Shaping a nanobody against a DUF7344 protein

The target is a DUF7344 domain-containing protein, possibly just one domain of it.

Target sequence: MYEGIQGSQQDGHRIDELYEVLAHRRRRFVLYELYERDSHVSVSELVDALFAWEHRAGDEQTTRESIRASLVRSHLPRMERAGIVNYDAEANTVSLAPGESQTKQIRDLAISHARR

Starting nanobody sequence: QVQLVETGGGLVQPGGSLRLSCAASGFDFDEAAFGWARQVPGKGLEWVSYILFFGYTVYQDSVKGRFTISRDNAKSTVYLQMNSLKPEDTAVYYCATLGGPYYDEDGRPSWGQGTQVTVSS

The two are predicted to dock like this:
Amino acid sequence: MYEGIQGSQQDGHRIDELYEVLAHRRRRFVLYELYERDSHVSVSELVDALFAWEHRAGDEQTTRESIRASLVRSHLPRMERAGIVNYDAEANTVSLAPGESQTKQIRDLAISHARR
Amino acid sequence: QVQLVETGGGLVQPGGSLRLSCAASGFDFDEAAFGWARQVPGKGLEWVSYILFFGYTVYQDSVKGRFTISRDNAKSTVYLQMNSLKPEDTAVYYCATLGGPYYDEDGRPSWGQGTQVTVSS
């Protein structure tokens, strides 16, 4: 029943795109890496981190080349379309996007803690 | 054993407010992303809002400025504050989680049972 959410495509692209971003473990990993580093991260640094992570999990068939290809051709463009990262393809760097709703959410959390 | 339990639904007049709660257990709440979706009568299921572990939120255009998603990590609970409710907001509202980056869970939300919201005069 609940797997039919993809049928609501006439609403905003951003919310549907975020669902798709969160559905892939490499994209979730990238979000955590960007959050932890709190700065611009090169694509090469993300490739190295993903490679190490996947090899620790026993995925010995994964290569840096395949990871880079998946990031550049698929994952990073999708994450940028969803508005959650800034991907500079010329500089080959990635950062979390400071969206308007993200800024308001941080302020709202601070206000909520003050009231409670 | 992922569990999500929604509460706070009910009948309210147009312009009113409700706060939905989603109590979560059976996984690392702090690393998880959460969403609210709704099943509008006669229509399909649609996403309403998301919140990520670091506080990033996204809203469907029709609810922006009226709805606020939030999380309380100490209580392992996600909230949806719904203000200025309209009849078109009438739906069964579901809480969902996609988990964190270090779990080997692919792609599919874990869902709660849903709570009915009815906006009617």

The site is largely helical. The starting binder's CDR2 loop and nearby framework cover target Ile15, Leu18, Tyr19, Leu22 and Tyr35, reaching loop residue Ile84 and strand residue Leu96. Its CDR3 loop meets a basic and aromatic patch formed by target Arg25, Arg28, Phe29, Tyr32 and Trp53.

All structures and binding outcomes here are computed, not measured. Numbering runs sequentially along each chain, without an antibody scheme, and residues are the binder's unless assigned to the target. Each mutant is made from and compared with the parent sequence, the best design so far.

1. Q: Is Thr57→His + Gly100→Ser + Asp106→Gln likely to gain or lose affinity? A: Likely neither; predicted affinity holds. In CDR2, His57 replaces a glancing contact with packing and a backbone hydrogen bond to target Gln102, while CDR3 position 100 loses its backbone hydrogen bond to target Arg28. These changes may offset each other. As with any tie, the parent sequence stays.

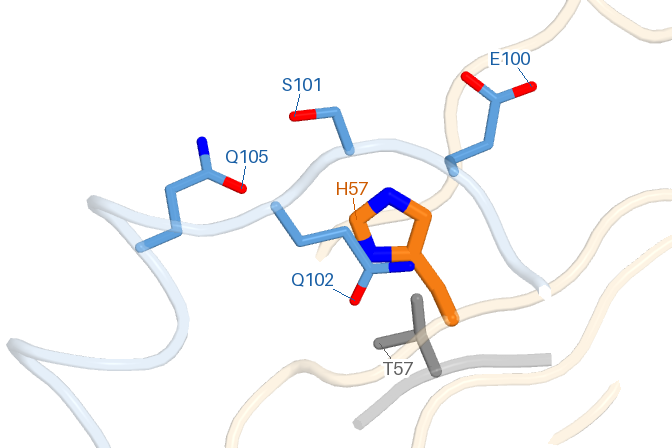
Thr57→His near target Ser101, Gln102 and Gln105, with the old side chain gray, the new one orange and target residues blue. These views use one predicted model apiece and draw its polar contacts as dashes; the description keeps to bonds found in a majority of the models.

2. Q: Does Phe53→Leu + Tyr59→Pro + Tyr103→Arg enhance affinity over the parent sequence? A: No, predicted affinity is diminished, and the mutations are dropped. Phe53 in CDR2 originally rests against target Tyr32 and Tyr35, whereas both replaced tyrosines only graze the target. The mutant cannot be placed reliably. Proline may distort CDR2, but no mutation is isolated.

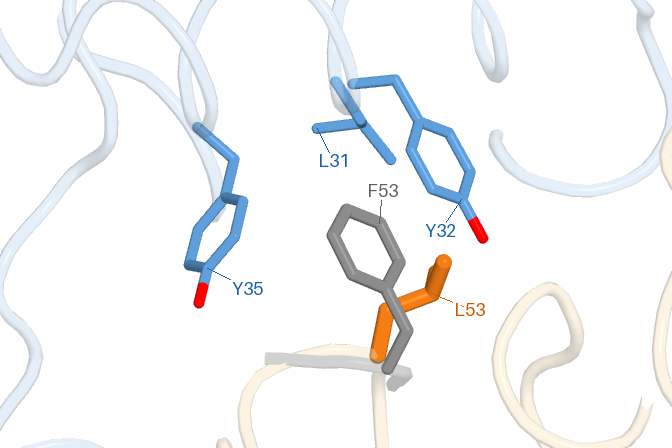
Phe53→Leu overlaid on the parent's pose, beside target Leu31, Tyr32 and Tyr35.

3. Q: Does Tyr56→Lys raise, lower or preserve binding? A: It lowers predicted binding and is not kept. Tyr56 in CDR2 lies against target Ile84 and Gln102 and hydrogen-bonds to the backbone of target Gly83. With lysine, no convincing complex emerges. A flexible, charged chain probably covers this hydrophobic spot less well than a ring.

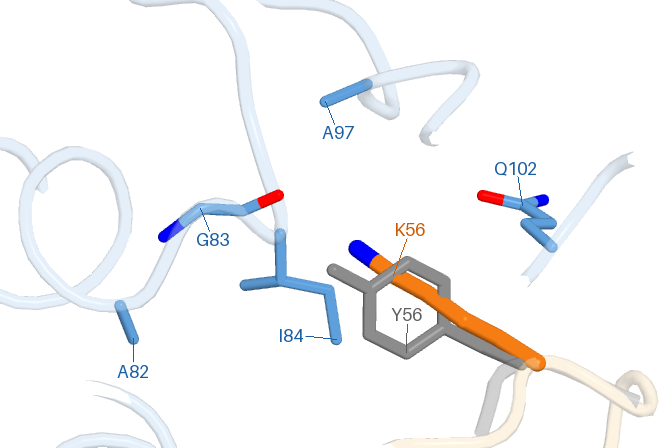
Tyr56→Lys overlaid on the parent's pose, beside target Gly83, Ile84 and Gln102.

4. Q: What is the predicted binding consequence of Glu31→Leu + Tyr56→Lys + Asp106→Asn? A: Decline. Glu31 in CDR1 and Asp106 in CDR3 start at the interface's fringe, and the mutant's placement is uncertain. Lys56, already unfavorable alone, is the likeliest cause. All three mutations are discarded.

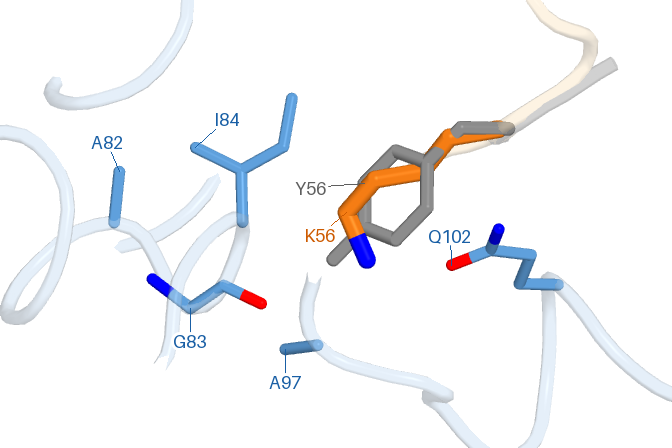
This mutant's Tyr56→Lys on the parent's pose, near target Gly83, Ile84 and Gln102.

5. Q: Is Phe54→Val + Tyr59→Met + Pro101→Val a stronger binder than the parent sequence? A: No, it is predicted to be weaker and is set aside. Phe54 in CDR2 spans target Tyr35 and Leu96, and Pro101 in CDR3 meets target Arg28 and Tyr32. Val54 may be too short to bridge its partners, though the mutant yields no dependable structure to check.

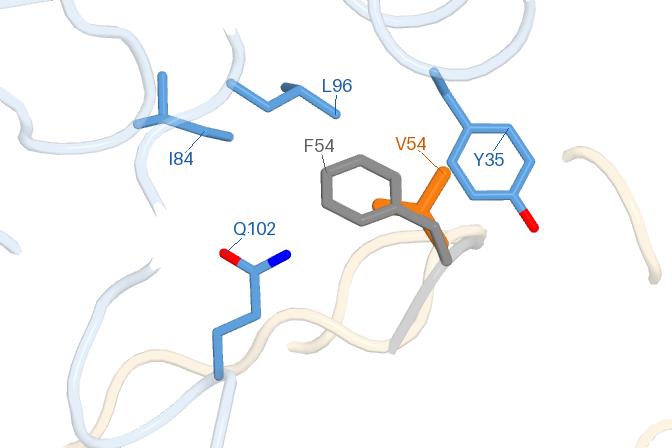
Phe54→Val overlaid on the parent's pose, near target Tyr35, Ile84 and Leu96.

6. Q: After Glu31→Trp + Tyr56→Ile + Arg108→Met, how well is the nanobody expected to bind? A: Probably less well than before, so the parent sequence stands. Of the replaced residues, only Tyr56 makes substantial contact. The new contacts are unresolved, but hydrophobicity alone may not replace its ring against target Ile84.

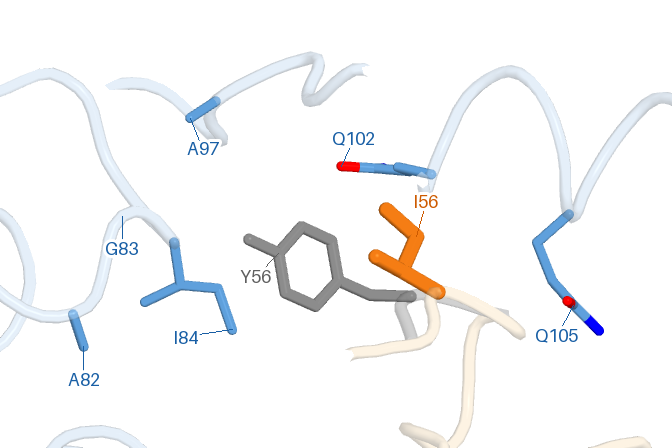
Tyr56→Ile overlaid on the parent's pose, near target Gly83, Ile84 and Gln102.

7. Q: Is Thr57→Ile likely to gain or lose affinity? A: Likely neither; modelled affinity holds. Threonine only brushes the target, whereas isoleucine lies along target Glu100, Ser101 and Gln102, with a hydrogen bond between its backbone and that of Glu100. Binder Phe54 also reaches target Tyr32. The contacts do not explain why no gain follows, and Thr57 stays.

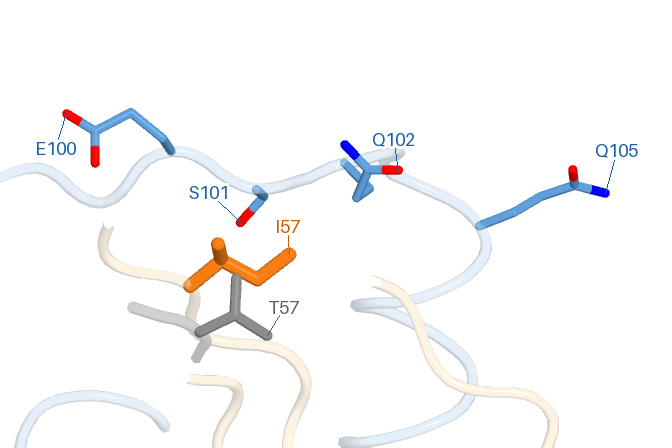
Thr57→Ile beside target Glu100, Ser101 and Gln102.

8. Q: Does Tyr56→Val + Tyr59→Asp + Asp106→Tyr show enhanced affinity? A: No, computed affinity is diminished, and nothing carries forward. Valine removes the ring that covers target Ile84, while aspartate puts a charge where Tyr59 skims hydrophobic target Ile15. Either could hurt, and the mutant's binding geometry remains unclear.

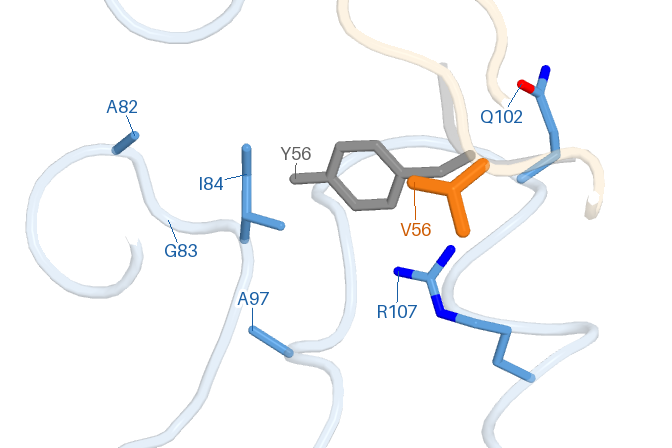
Tyr56→Val with target Gly83, Ile84 and Gln102.

9. Q: Does Tyr50→Ile + Phe53→Ser + Pro109→Leu raise, lower or preserve binding? A: It preserves predicted binding, leaving the parent sequence in place. Ile50 in CDR2 keeps tyrosine's contacts with target Ile15, Leu18 and Tyr19. Ser53 gives up most of phenylalanine's packing, and Tyr102 leaves target Phe29. Possibly in compensation, Leu109 reaches target Tyr2 and framework Lys64 forms a salt bridge with target Glu100.

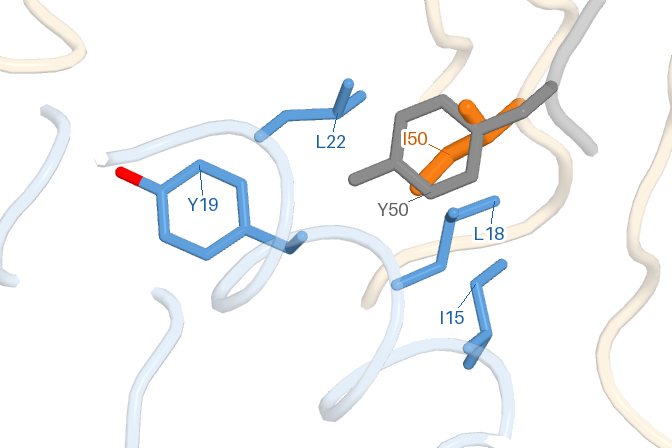
Tyr50→Ile among target Ile15, Leu18, Tyr19 and Leu22.

10. Q: What verdict describes the predicted binding effect of Tyr59→Val + Leu98→Arg + Tyr102→Glu? A: Decline. In the parent's CDR3, Leu98 touches target Tyr19 and Leu22, and Tyr102 touches target Phe29 and Trp53. Burying charges against these largely nonpolar surfaces is probably costly. The mutant finds no clear docking position and is dropped.

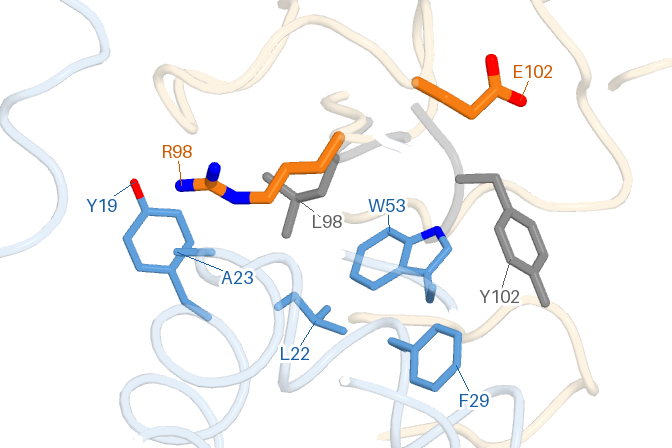
Leu98→Arg + Tyr102→Glu overlaid on the parent's pose, near target Tyr19, Leu22, Phe29 and Trp53.

11. Q: Is Tyr50→His + Tyr103→Ile + Asp106→Ser a stronger binder? A: No, it is modelled as weaker and is not retained. Histidine is more polar than tyrosine or isoleucine and may suit target Ile15 and Leu18 poorly. With two accompanying mutations and no trustworthy complex, that explanation is tentative.

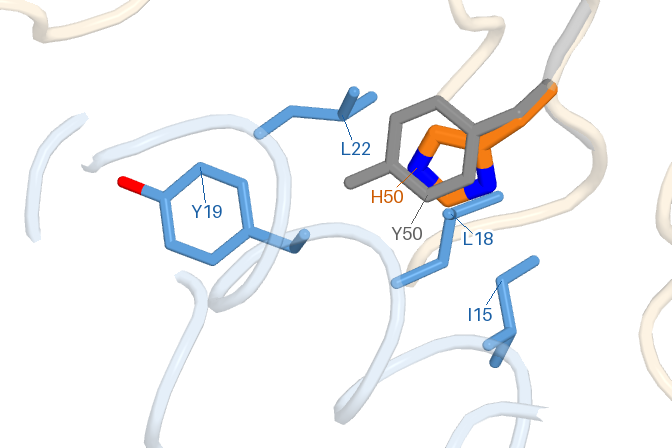
Tyr50→His overlaid on the parent's pose, among target Ile15, Leu18 and Tyr19.

12. Q: After Tyr56→Phe, how well is the nanobody expected to bind? A: Probably about as well as before. The ring still covers target Ile84, although the hydrogen bond to target Gly83 and packing against Gln102 disappear, as does binder Tyr102's contact with target Phe29. The ring therefore seems to matter more than its hydroxyl. Tyr56 stays.

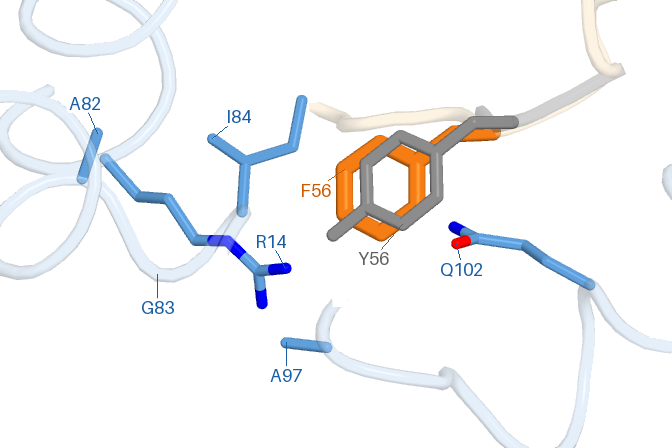
Tyr56→Phe beside target Gly83, Ile84 and Gln102.

13. Q: Is Leu52→Tyr + Tyr59→Gln + Gly100→Tyr likely to gain or lose affinity? A: It is predicted to lose affinity and is discarded. Leu52 in CDR2 fits against target Leu22 and Ile84, and Gly100's backbone bonds to target Arg28. Bulky tyrosines could crowd either spot, but the mutant's arrangement is too uncertain to tell.

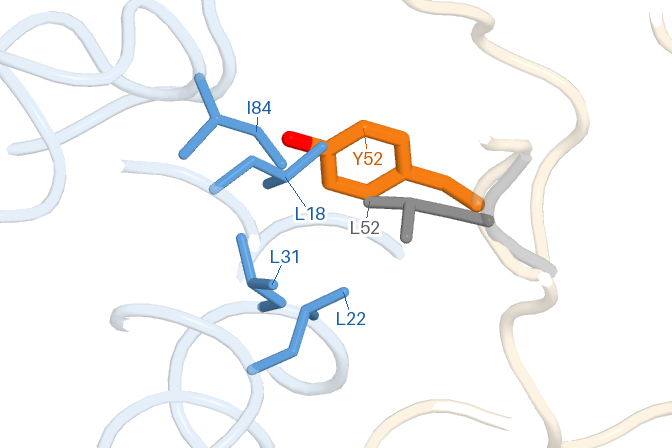
Leu52→Tyr overlaid on the parent's pose, near target Leu22, Leu31 and Ile84.

14. Q: Does Ala33→Phe enhance affinity over the parent sequence? A: Yes, predicted affinity is enhanced. Alanine in CDR1 scarcely reaches target Leu22, whereas phenylalanine presses against both Leu22 and Arg28 of the target. Binder Tyr50 also gains contact with target Leu22. The ring probably fills spare space between these helical residues. This mutant becomes the parent sequence.

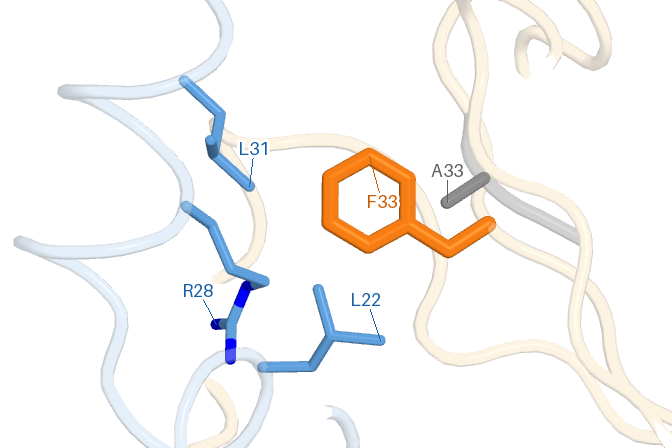
Ala33→Phe beside target Leu22, Arg28 and Leu31.

15. Q: Does Asp30→Arg + Leu98→Tyr + Asp106→Asn raise, lower or preserve binding? A: It raises predicted binding, and all three mutations carry forward. In the current parent, Leu98 contacts only target Leu22; Tyr98 extends across target Tyr19, Leu22, Ala23 and Arg28. The binder shifts, and framework Trp111 leaves target Ile5. Neither Arg30 nor Asn106 makes lasting contact, so the broader ring is a plausible contributor, though it is not tested alone.

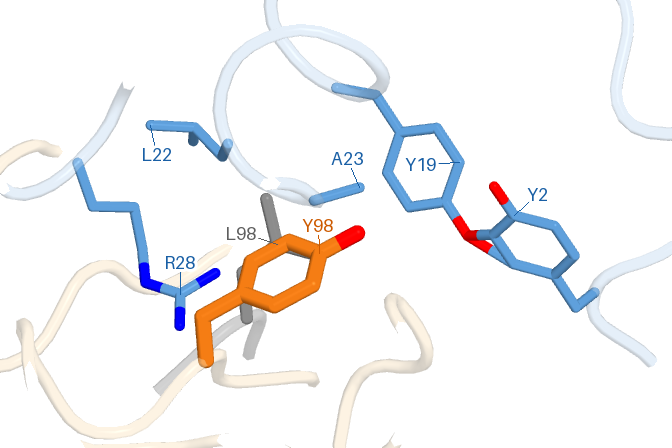
Leu98→Tyr among target Tyr19, Leu22, Ala23 and Arg28.

16. Q: What is the predicted binding consequence of Ala32→Gly + Tyr50→Phe + Pro101→Tyr? A: Improvement. Tyr101 keeps proline's contacts with target Tyr32 and Trp53 and adds target Phe29 and Arg116, neighbors well suited to an aromatic ring. Phe50 retains tyrosine's partners, and Gly32 has no stable contact. As the binder shifts, Asp104 packs against target Arg25, Tyr102 loses a hydrogen bond to target Trp53, and Pro109 leaves target Tyr19. Wider aromatic packing may explain the gain, but the three mutations are judged and kept together.

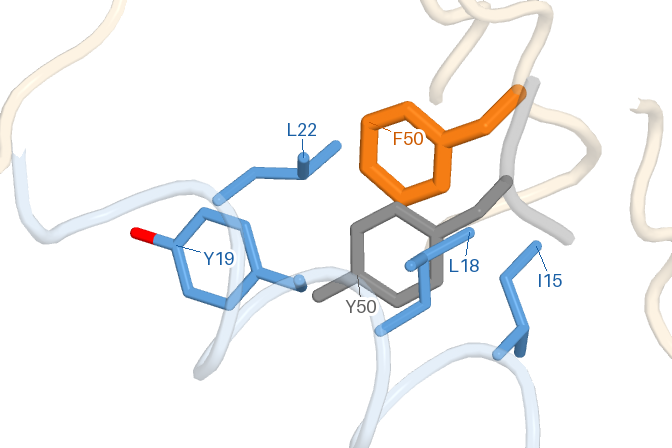
Tyr50→Phe among target Ile15, Leu18, Tyr19 and Leu22.

Mutant 16 is the best design overall, predicted to bind far better than the start, with a confidently modelled interface.

Final sequence: QVQLVETGGGLVQPGGSLRLSCAASGFDFREGFFGWARQVPGKGLEWVSFILFFGYTVYQDSVKGRFTISRDNAKSTVYLQMNSLKPEDTAVYYCATYGGYYYDENGRPSWGQGTQVTVSS

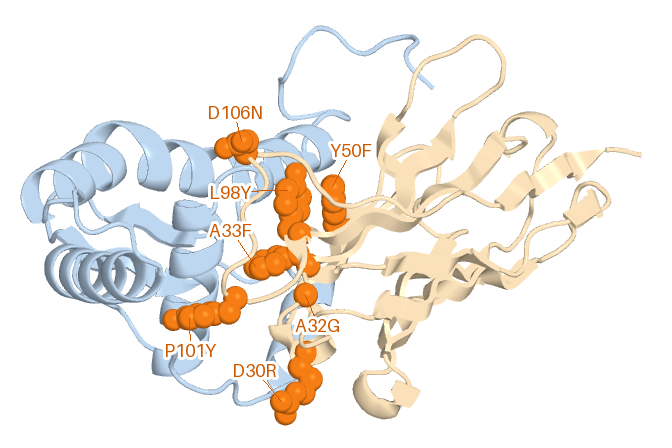
The final complex, with the target pale blue, the binder pale orange and side chains that differ from the start as orange spheres.

For this target, the predictions favor broad aromatic and hydrophobic coverage. The clearest case is Phe33 against target Leu22 and Arg28. Tyr98 beside those same residues and Tyr101 against target Phe29, Tyr32 and Trp53 are supported only in combination with other mutations. Tyr102 adds to the cover on target Trp53, and Asp104 supplies a salt bridge to target Arg25.

In CDR2, the predictions favor tyrosine or phenylalanine at position 56, facing target Ile84, and a largely nonpolar side chain at 50, where phenylalanine, tyrosine and isoleucine all fit. Framework Trp47 and CDR2 Val58 help cover target Ile15. Leu52 meets target Ile84, while Phe53 and Phe54 meet target Tyr35, although Phe53 is replaceable in one combination. Extra contacts at position 57 bring no evident benefit.

The predictions argue most directly against lysine at 56. More tentatively, they disfavor aliphatic residues there, charges at 98 and 102, histidine at 50, a small residue at 54, and bulky rings at 52 or 100. Every mutant replacing Tyr59 also fares worse, always alongside other mutations, so keeping it is the cautious choice.